Interviewer: One glutamate on a target helix faces both chains of this antibody Fv. The target is a bacterial DsrE/DsrF/DsrH-like protein.

Target: MKKVALFVFNDDPMCFTHVLLNTLDMHERGYNVQVVLEGEATKLLPGLENEKTATYEMWRKVIDQKLVAGVCRACSKQMGTQASAQKQGLGLLDDMSGHPSFAGFRDQDYEILVF

Starting heavy (HC) and light (LC) chains: VH: EVKLHQSGAELVNPGASVKISCKAPGYSLTFLFMEWVKQRPGHGLEWIGEIIHIIDAINYNEKFKDKATFTADTSSNTAYMQLSSLTSDDSAVYYCAKDFFAYWGQGTTVTVSS VL: DIELTQSPSSMYASLGERVTITCKASQDIGNYLNWFQQKPGKSPKTLIYHANRLLDGVPSRFSGSGSGQDYSLIISSLEFEDMGIYYCLQLYDKPFTFGGGTKLELK

This is the structural model for those sequences.
Amino acid sequence: MKKVALFVFNDDPMCFTHVLLNTLDMHERGYNVQVVLEGEATKLLPGLENEKTATYEMWRKVIDQKLVAGVCRACSKQMGTQASAQKQGLGLLDDMSGHPSFAGFRDQDYEILVF
Amino acid sequence: EVKLHQSGAELVNPGASVKISCKAPGYSLTFLFMEWVKQRPGHGLEWIGEIIHIIDAINYNEKFKDKATFTADTSSNTAYMQLSSLTSDDSAVYYCAKDFFAYWGQGTTVTVSS
Amino acid sequence: DIELTQSPSSMYASLGERVTITCKASQDIGNYLNWFQQKPGKSPKTLIYHANRLLDGVPSRFSGSGSGQDYSLIISSLEFEDMGIYYCLQLYDKPFTFGGGTKLELK
């Protein structure tokens, strides 16, 4: 089974839409795929609460299928979006000084893609 | 570069239907996320709705839910919008757009005759 | 529905002039705002997405700014090919809505 972790640093909503499309496509093809929200991308979280926003339905499906590993604890705190992550039921990742570790995922045989 | 190609202009009778196509060559239908827009002088631009193929979602602007029907053909990577029960108010240029309206089709002029 | 109010509705400007067009939303739209240009008889061409991101292939004289409810499109030095109508569009809340447009003509 192919294992892929998509680490999203960019707060570009068009880029994020393609992350969601690829996540759903990989999942449908039988991949083990996980999304990690990092850095500036944690700013996307409040907009994703809005069920009328352009990306909501894809985001909701990704969450419902349990394809989000989590959100960077330190980055979401710095960006002021940590409460939004928690409100949406997303885990906070902090195993590397408050940040999610690439190595932690690599040790579990995930290929890392960075956005 | 993304290029969207729409079907040609239509001259139709009141009460008829018309089907507008929008094709994105070189893209899998899996990534089909298509927006539809109406443009009329004096009424500006109006969002008709969208089809999001990967999640089997179709969202209509309430104003157009009884007017427009969206479909897609996976074998030709083509999205369609059908407009029904045409009246003079439906005479407009219709656009498809993709990727948060980053890329637009060339437009399809629909003229409803009297 | 979110209303977008563009100002001015029309304007004349000279080649080389700095042009600013504004778009005011009826509520905070979180930078979910695009700018596009439409020339007479042509289809729309998107210039700016997410308030301030330049779409690939768009000249660097175009830029976007703003946040919350207040957004601007800036042309740093007007060129002949920049004539047309400029629209803003919000993608924050469905139904997605458009500004009324700003017609830009050369003096």
């Amino acid at each position: 089974m192919k294992k892929v972790a998509l680490f999203v640093f960019n707060d570009d909503p068009m880029c994020f839409t393609h992350v969601l499309l690829n996540t759903l496509d990989m999942h449908e093809r039988g991949y083990n795929v996980q999304v990690v929200l990092e850095g500036e991308a944690t700013k996307l979280l409040p907009g994703l609460e809005n069920e009328k926003t352009a990306t909501y339905e894809m985001w909701r499906k990704v969450i419902d299928q349990k394809l989000v590993a989590g959100v960077c604890r330190a980055c979401s705190k710095q960006m002021g979006t940590q409460a939004s992550a928690q409100k949406q039921g997303l885990g906070l990742l902090d195993d590397m000084s408050g940040h999610p570790s690439f190595a932690g995922f690599r040790d579990q045989d995930y290929e890392i893609l960075v956005f | 570069e993304v290029k969207l190609h729409q079907s040609g202009a239509e001259l139709v009778n009141p009460g008829a239907s018309v089907k507008i196509s929008c094709k994105a060559p070189g893209y899998s239908l899996t990534f089909l996320f298509m927006e539809w827009v109406k443009q009329r002088p004096g009424h500006g631009l109006e969002w008709i709705g969208e089809i999001i193929h990967i999640i089997d979602a179709i969202n209509y602007n309430e104003k157009f839910k009884d007017k427009a029907t969206f479909t897609a053909d996976t074998s030709s990577n083509t999205a369609y919008m059908q407009l029904s029960s045409l009246t003079s108010d439906d005479s407009a240029v219709y656009y498809c757009a993709k990727d948060f309206f980053a890329y637009w089709g060339q437009g399809t002029t629909v003229t409803v005759s009297s | 529905d979110i209303e977008l109010t563009q100002s001015p509705s029309s304007m004349y400007a000279s080649l080389g002039e700095r042009v600013t067009i504004t778009c005011k939303a009826s509520q905070d739209i979180g930078n979910y705002l695009n700018w596009f240009q439409q020339k007479p008889g042509k289809s729309p061409k998107t210039l700016i997405y997410h308030a301030n991101r330049l779409l690939d292939g768009v000249p660097s004289r175009f830029s976007g700014s703003g946040s919350g409810q207040d957004y601007s499109l800036i042309i740093s030095s007007l060129e002949f090919e920049d004539m047309g109508i400029y629209y803003c569009l919000q993608l924050y809340d469905k139904p997605f809505t458009f500004g009324g447009g700003t017609k830009l003509e050369l003096k």

With each chain numbered sequentially, what surrounds that glutamate?

Designer: Target Glu57 meets HC Ile55, HC Asn59, LC Lys94 and the like-charged HC Glu50. The structures are models, and every effect on binding is calculated, not measured. Each variant is compared with the reference, the best design so far.

Interviewer: Does HC F31W improve affinity?

Designer: No, predicted affinity is poorer. HC Phe31 rests against target Leu21, while the tryptophan variant has no reliable pose. The larger ring may not fit against that helix.

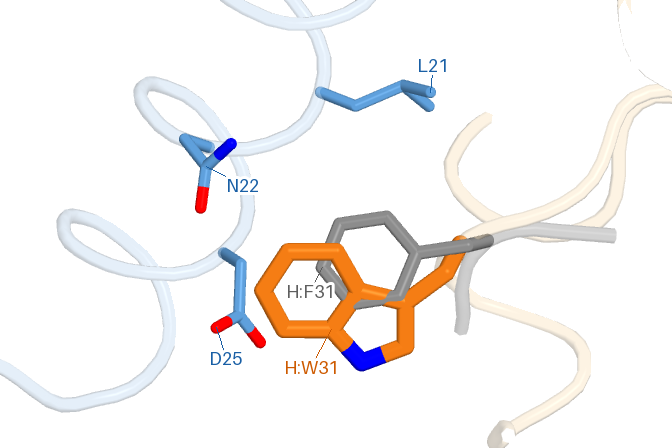
HC F31W near target Leu21, Asn22 and Asp25, with the old side chain gray, the new one orange and target residues blue. Each close-up shows one of several predicted models, with close polar atoms joined by dashes; only those that persist from model to model count as bonds in the text.

Interviewer: Should LC R53W be avoided?

Designer: Yes, predicted binding drops. LC Arg53 forms a salt bridge with target Asp11 and lies against Asp12. Tryptophan has no charge to offer that acidic loop, and its pose is uncertain.

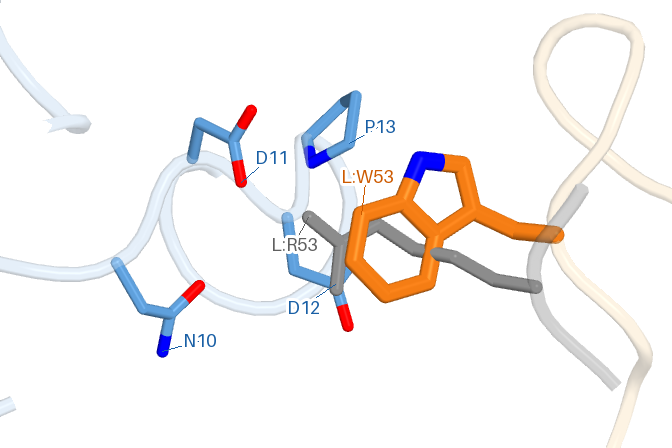
LC R53W beside target Asn10, Asp11, Asp12 and Pro13.

Interviewer: Is LC R53L worse at binding than the reference?

Designer: Yes, it is predicted to be worse, again without a dependable pose. Since a smaller hydrophobic residue also loses, the missing charge is a likelier cause than bulk.

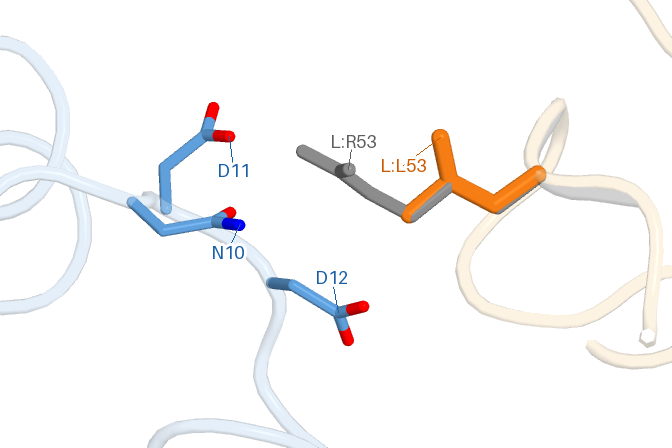
LC R53L laid onto the reference pose, near target Asn10, Asp11 and Asp12.

Interviewer: Is HC T30N expected to enhance or reduce affinity?

Designer: It is expected to enhance it. Threonine only leans on target Asp25, whereas asparagine hydrogen-bonds to Asp25 and Glu28, its amide being a good donor for carboxylates. Elsewhere, HC Asp99 gains a hydrogen bond to target His18, and LC Lys94 loses its packing on target Lys52. This variant becomes the reference.

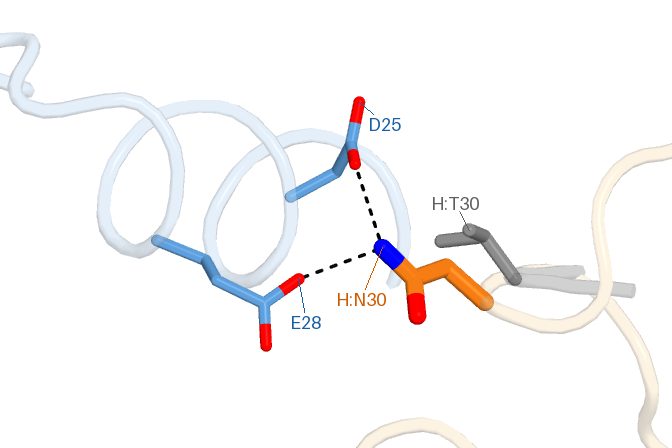
HC T30N with target Asp25 and Glu28.

Interviewer: Does LC N31R give better affinity?

Designer: Yes, in the prediction, so it is carried forward too. Neither asparagine nor arginine touches the target consistently, so the contacts leave this gain unexplained.

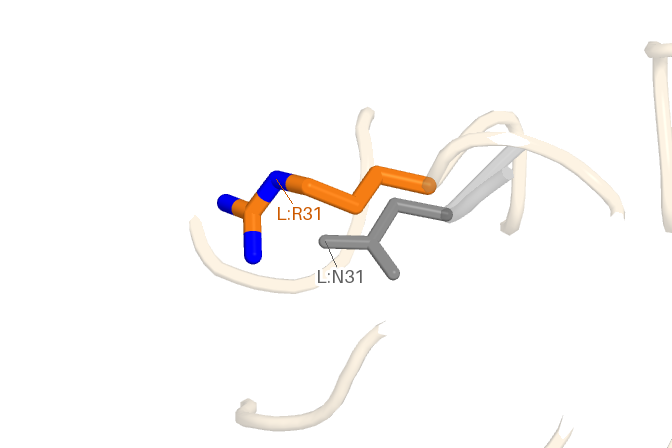
LC N31R, with no target residue close enough to draw.

Interviewer: Is HC A57V one to avoid?

Designer: Yes, modelled binding falls. Both residues only graze target Glu57, but contacts shift elsewhere. HC Phe33 trades target Thr17 for Ala54, LC Asp93 swaps its hydrogen bond to target Asn50 for a salt bridge to Lys52, and LC Lys94 loses its backbone bond to target Lys52. The branched valine may nudge the binder out of register.

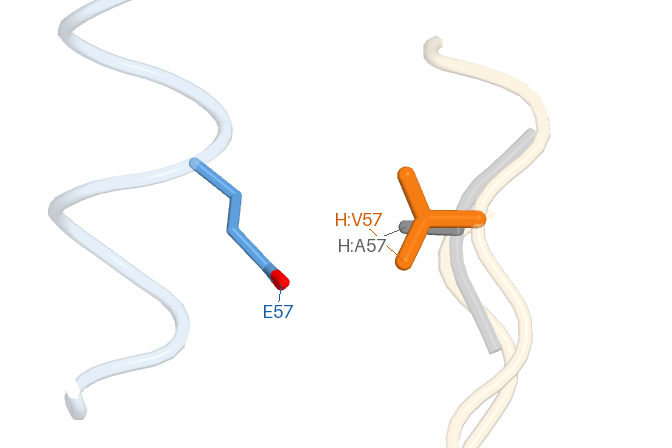
HC A57V next to target Glu57.

Interviewer: Is the HC I55N variant a worse binder?

Designer: Yes, far worse by prediction. HC Ile55 nestles against target Glu57, Met58 and Lys61, and with asparagine no convincing pose emerges. Glutamate and lysine have hydrocarbon stems, which together with methionine probably form a surface suited to a nonpolar partner.

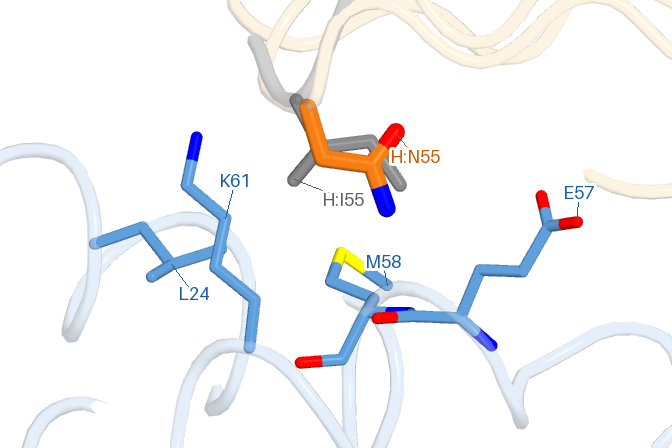
HC I55N among target Leu24, Glu57, Met58 and Lys61.

Interviewer: Which way should LC Y32D move affinity?

Designer: Sharply down, the model says. LC Tyr32 only brushes target Gly47 and Thr53, yet the aspartate variant cannot be placed reliably. Such light contact hardly explains the loss, though the ring may support neighboring binder loops.

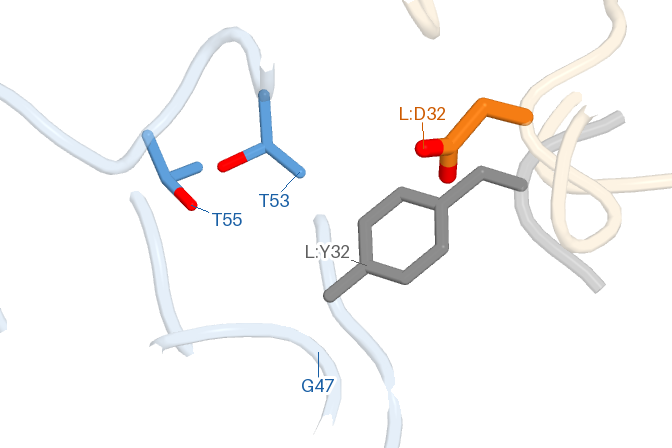
LC Y32D near target Gly47, Thr53 and Thr55.

Interviewer: Does HC E50H bring better affinity?

Designer: No, computed affinity is poorer. Histidine removes the like-charge pairing with target Glu57 but scarcely reaches that residue. LC Lys94 also loses its backbone bond to target Lys52, although LC Asp93 gains a salt bridge there. Perhaps HC Glu50 helps hold the nearby light-chain loop in place.

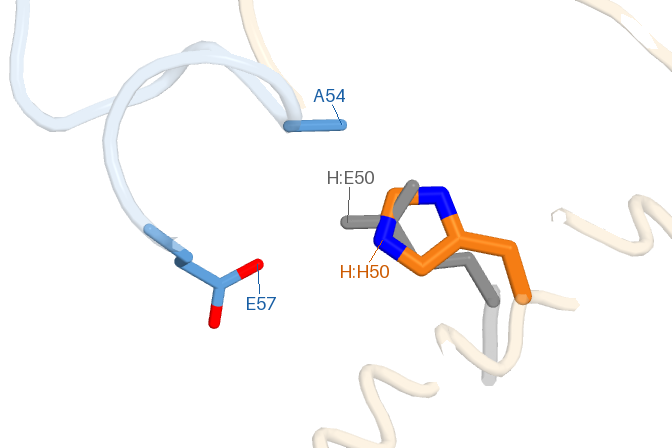
HC E50H with target Ala54 and Glu57.

Interviewer: Should a designer steer clear of LC F96L?

Designer: Yes, binding is predicted to weaken. LC Phe96 sits against target Ala54, and leucine makes no lasting contact. HC Phe33 picks up Ala54, but HC Phe100 leaves target Thr55, and LC Asp93 and Lys94 lose their hydrogen bonds to target Asn50 and Lys52. The ring seems to help seat this whole stretch.

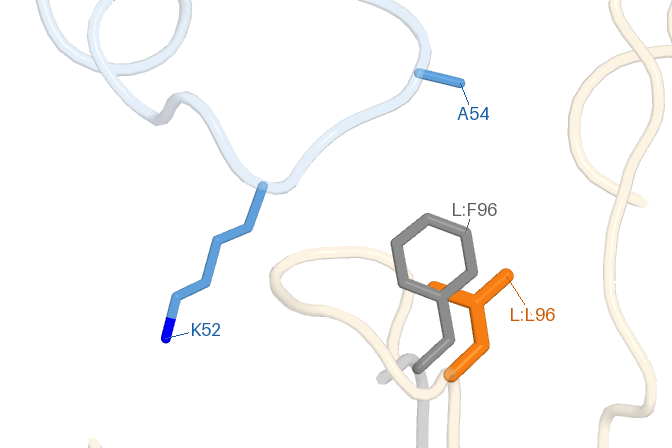
LC F96L near target Lys52 and Ala54.

Interviewer: Does HC D99E bind worse than the reference?

Designer: Yes, in the model. Glutamate keeps aspartate's hydrogen bond to target His18 and adds packing against it, so no lost contact accounts for the drop. The longer, more flexible side chain may cost more to hold still.

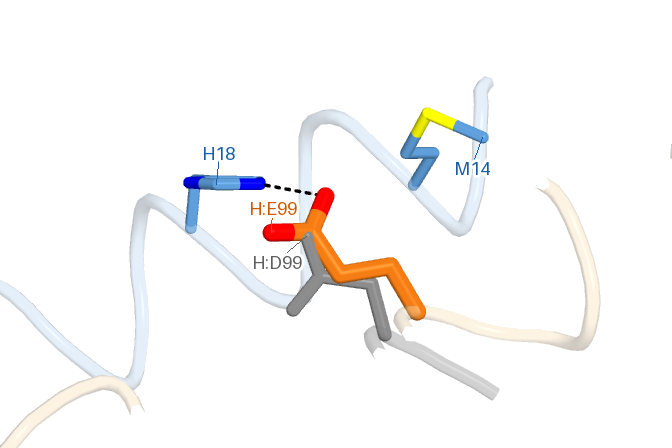
HC D99E beside target Met14 and His18.

Interviewer: Is LC Y49F likely to be enhancing or reducing?

Designer: It is expected to be reducing. This framework tyrosine hydrogen-bonds to target Asp12 and lies against Asp12 and Met14. Phenylalanine keeps Met14 and gains Pro13, while LC Tyr32 settles against target Thr53. That packing apparently cannot replace the hydroxyl's bond.

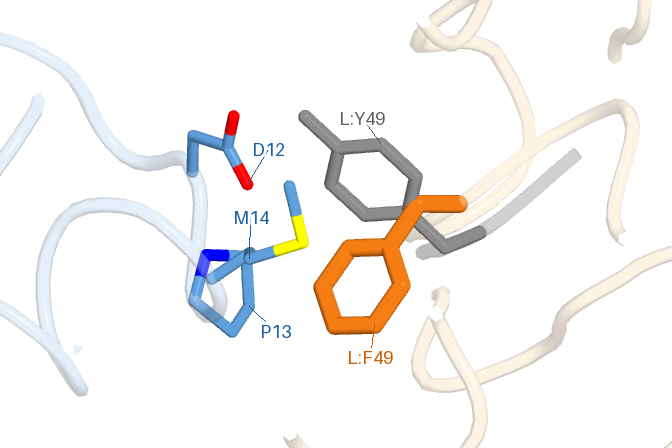
LC Y49F with target Asp12, Pro13 and Met14.

Interviewer: Does LC Y49W raise affinity?

Designer: No, predicted affinity is far poorer, and there is no trustworthy pose. Tryptophan also lacks the hydroxyl, and its wider ring may additionally crowd the target around Asp12 and Met14.

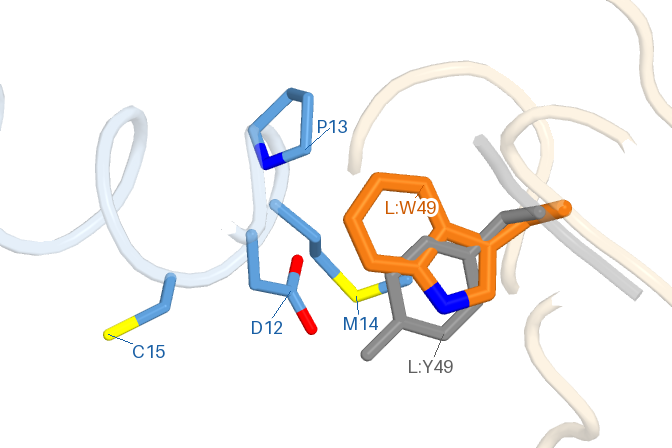
LC Y49W near target Asp12, Pro13, Met14 and Cys15.

Interviewer: Is LC K94R best avoided?

Designer: Yes, computed binding declines. Arginine reproduces lysine's salt bridge to target Glu57, along with its backbone bond and packing at target Lys52. The contacts offer no explanation, but charge alone does not seem sufficient.

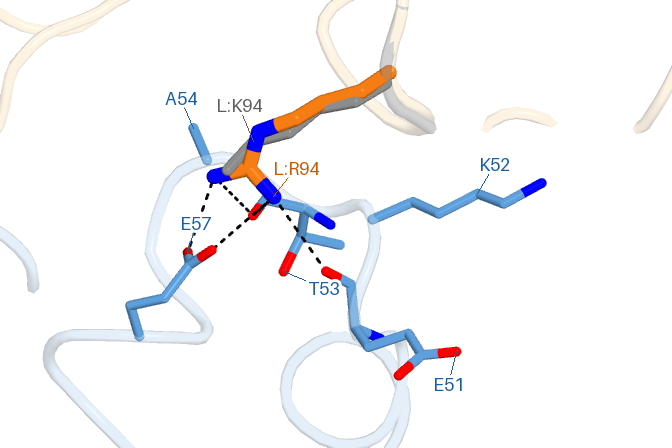
LC K94R alongside target Glu51, Lys52, Thr53, Ala54 and Glu57.

Interviewer: Is HC F33Y worse at binding?

Designer: No, it is predicted to be far better, and it becomes the reference. The ring still lies against target Thr17 and Met58, and the added hydroxyl hydrogen-bonds to the backbone of target Ala54. The gain probably comes from making that bond without sacrificing packing.

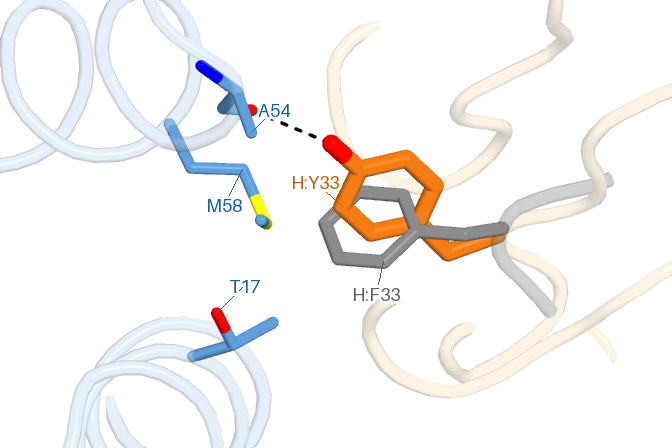
HC F33Y with target Thr17, Ala54 and Met58.

Interviewer: What is expected of LC Y92E, enhancement or reduction?

Designer: A large predicted reduction. LC Tyr92 rests on target Asn50 and makes backbone hydrogen bonds with Asn50 and Thr53. Glutamate bonds to Asn50 but loses the packing and the links to Thr53. LC Leu91 also loses its backbone bonds to target Thr53 and Ala54, though LC Tyr32 gains contact with target Pro13. The ring may keep these backbones aligned.

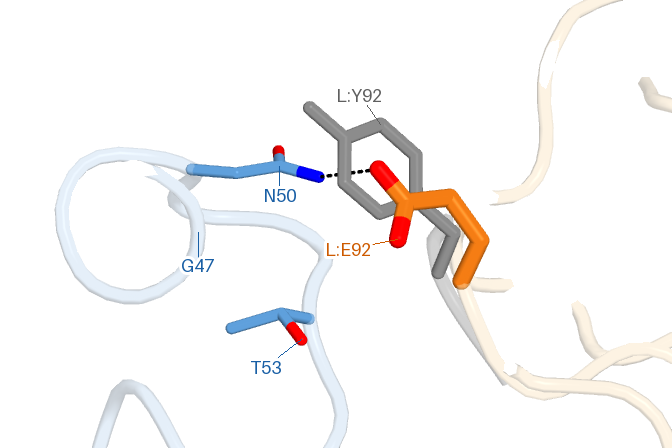
LC Y92E near target Gly47, Asn50 and Thr53.

Interviewer: Does LC K94L give better affinity than the reference?

Designer: No, modelled affinity is far poorer, and the pose is unresolved. Leucine cannot replace lysine's salt bridge to target Glu57. Losing the charge plausibly explains why the drop is larger than with arginine.

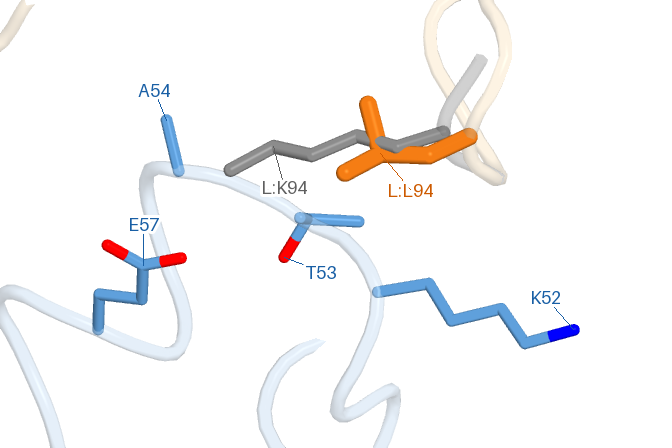
LC K94L beside target Lys52, Thr53, Ala54 and Glu57.

Interviewer: Which design comes out best overall?

Designer: The one carrying the substitutions HC T30N, HC F33Y and LC N31R. Its interface is modelled with confidence, and it is predicted to bind far better than the start.

Final sequences: VH: EVKLHQSGAELVNPGASVKISCKAPGYSLNFLYMEWVKQRPGHGLEWIGEIIHIIDAINYNEKFKDKATFTADTSSNTAYMQLSSLTSDDSAVYYCAKDFFAYWGQGTTVTVSS VL: DIELTQSPSSMYASLGERVTITCKASQDIGRYLNWFQQKPGKSPKTLIYHANRLLDGVPSRFSGSGSGQDYSLIISSLEFEDMGIYYCLQLYDKPFTFGGGTKLELK

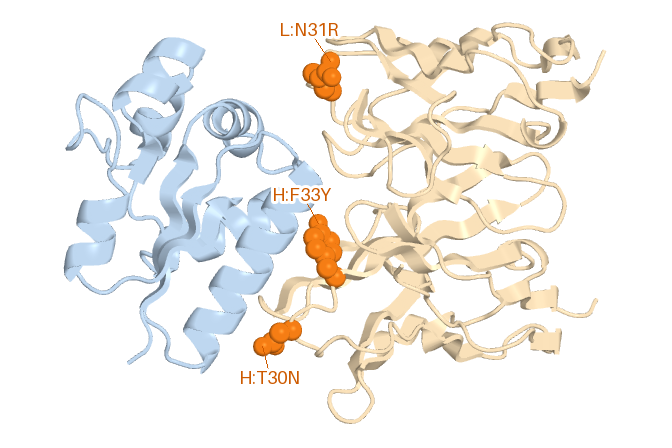
The final complex, with the target pale blue, the binder pale orange and side chains that differ from the start as orange spheres.

Interviewer: What does this target want from a binder?

Designer: The predictions favor nonpolar packing combined with well-placed hydrogen bonds and charges. Target Leu21 suits phenylalanine at HC 31, and the surface around Met58 suits isoleucine at HC 55. Target Ala54 favors phenylalanine at LC 96 and tyrosine at HC 33, whose hydroxyl reaches its backbone.

The target's acidic residues favor donors and positive charges: LC Tyr49 and Arg53 for Asp11 and Asp12, HC Asn30 for Asp25 and Glu28, and LC Lys94 for Glu57. Target His18 prefers the short HC Asp99, and the loop from target Asn50 to Ala54 favors backbone pairing with LC Leu91, Tyr92 and Lys94. LC Arg31 is favored for reasons that remain unclear.

The models argue against tryptophan at HC 31, LC 49 or LC 53, acids in place of LC Tyr32 or Tyr92, and hydrophobic replacements for the salt-bridging residues. They also disfavor enlarging HC Ala57, lengthening HC Asp99 or LC Lys94, and exchanging HC Glu50 for histidine, however awkward its charge looks.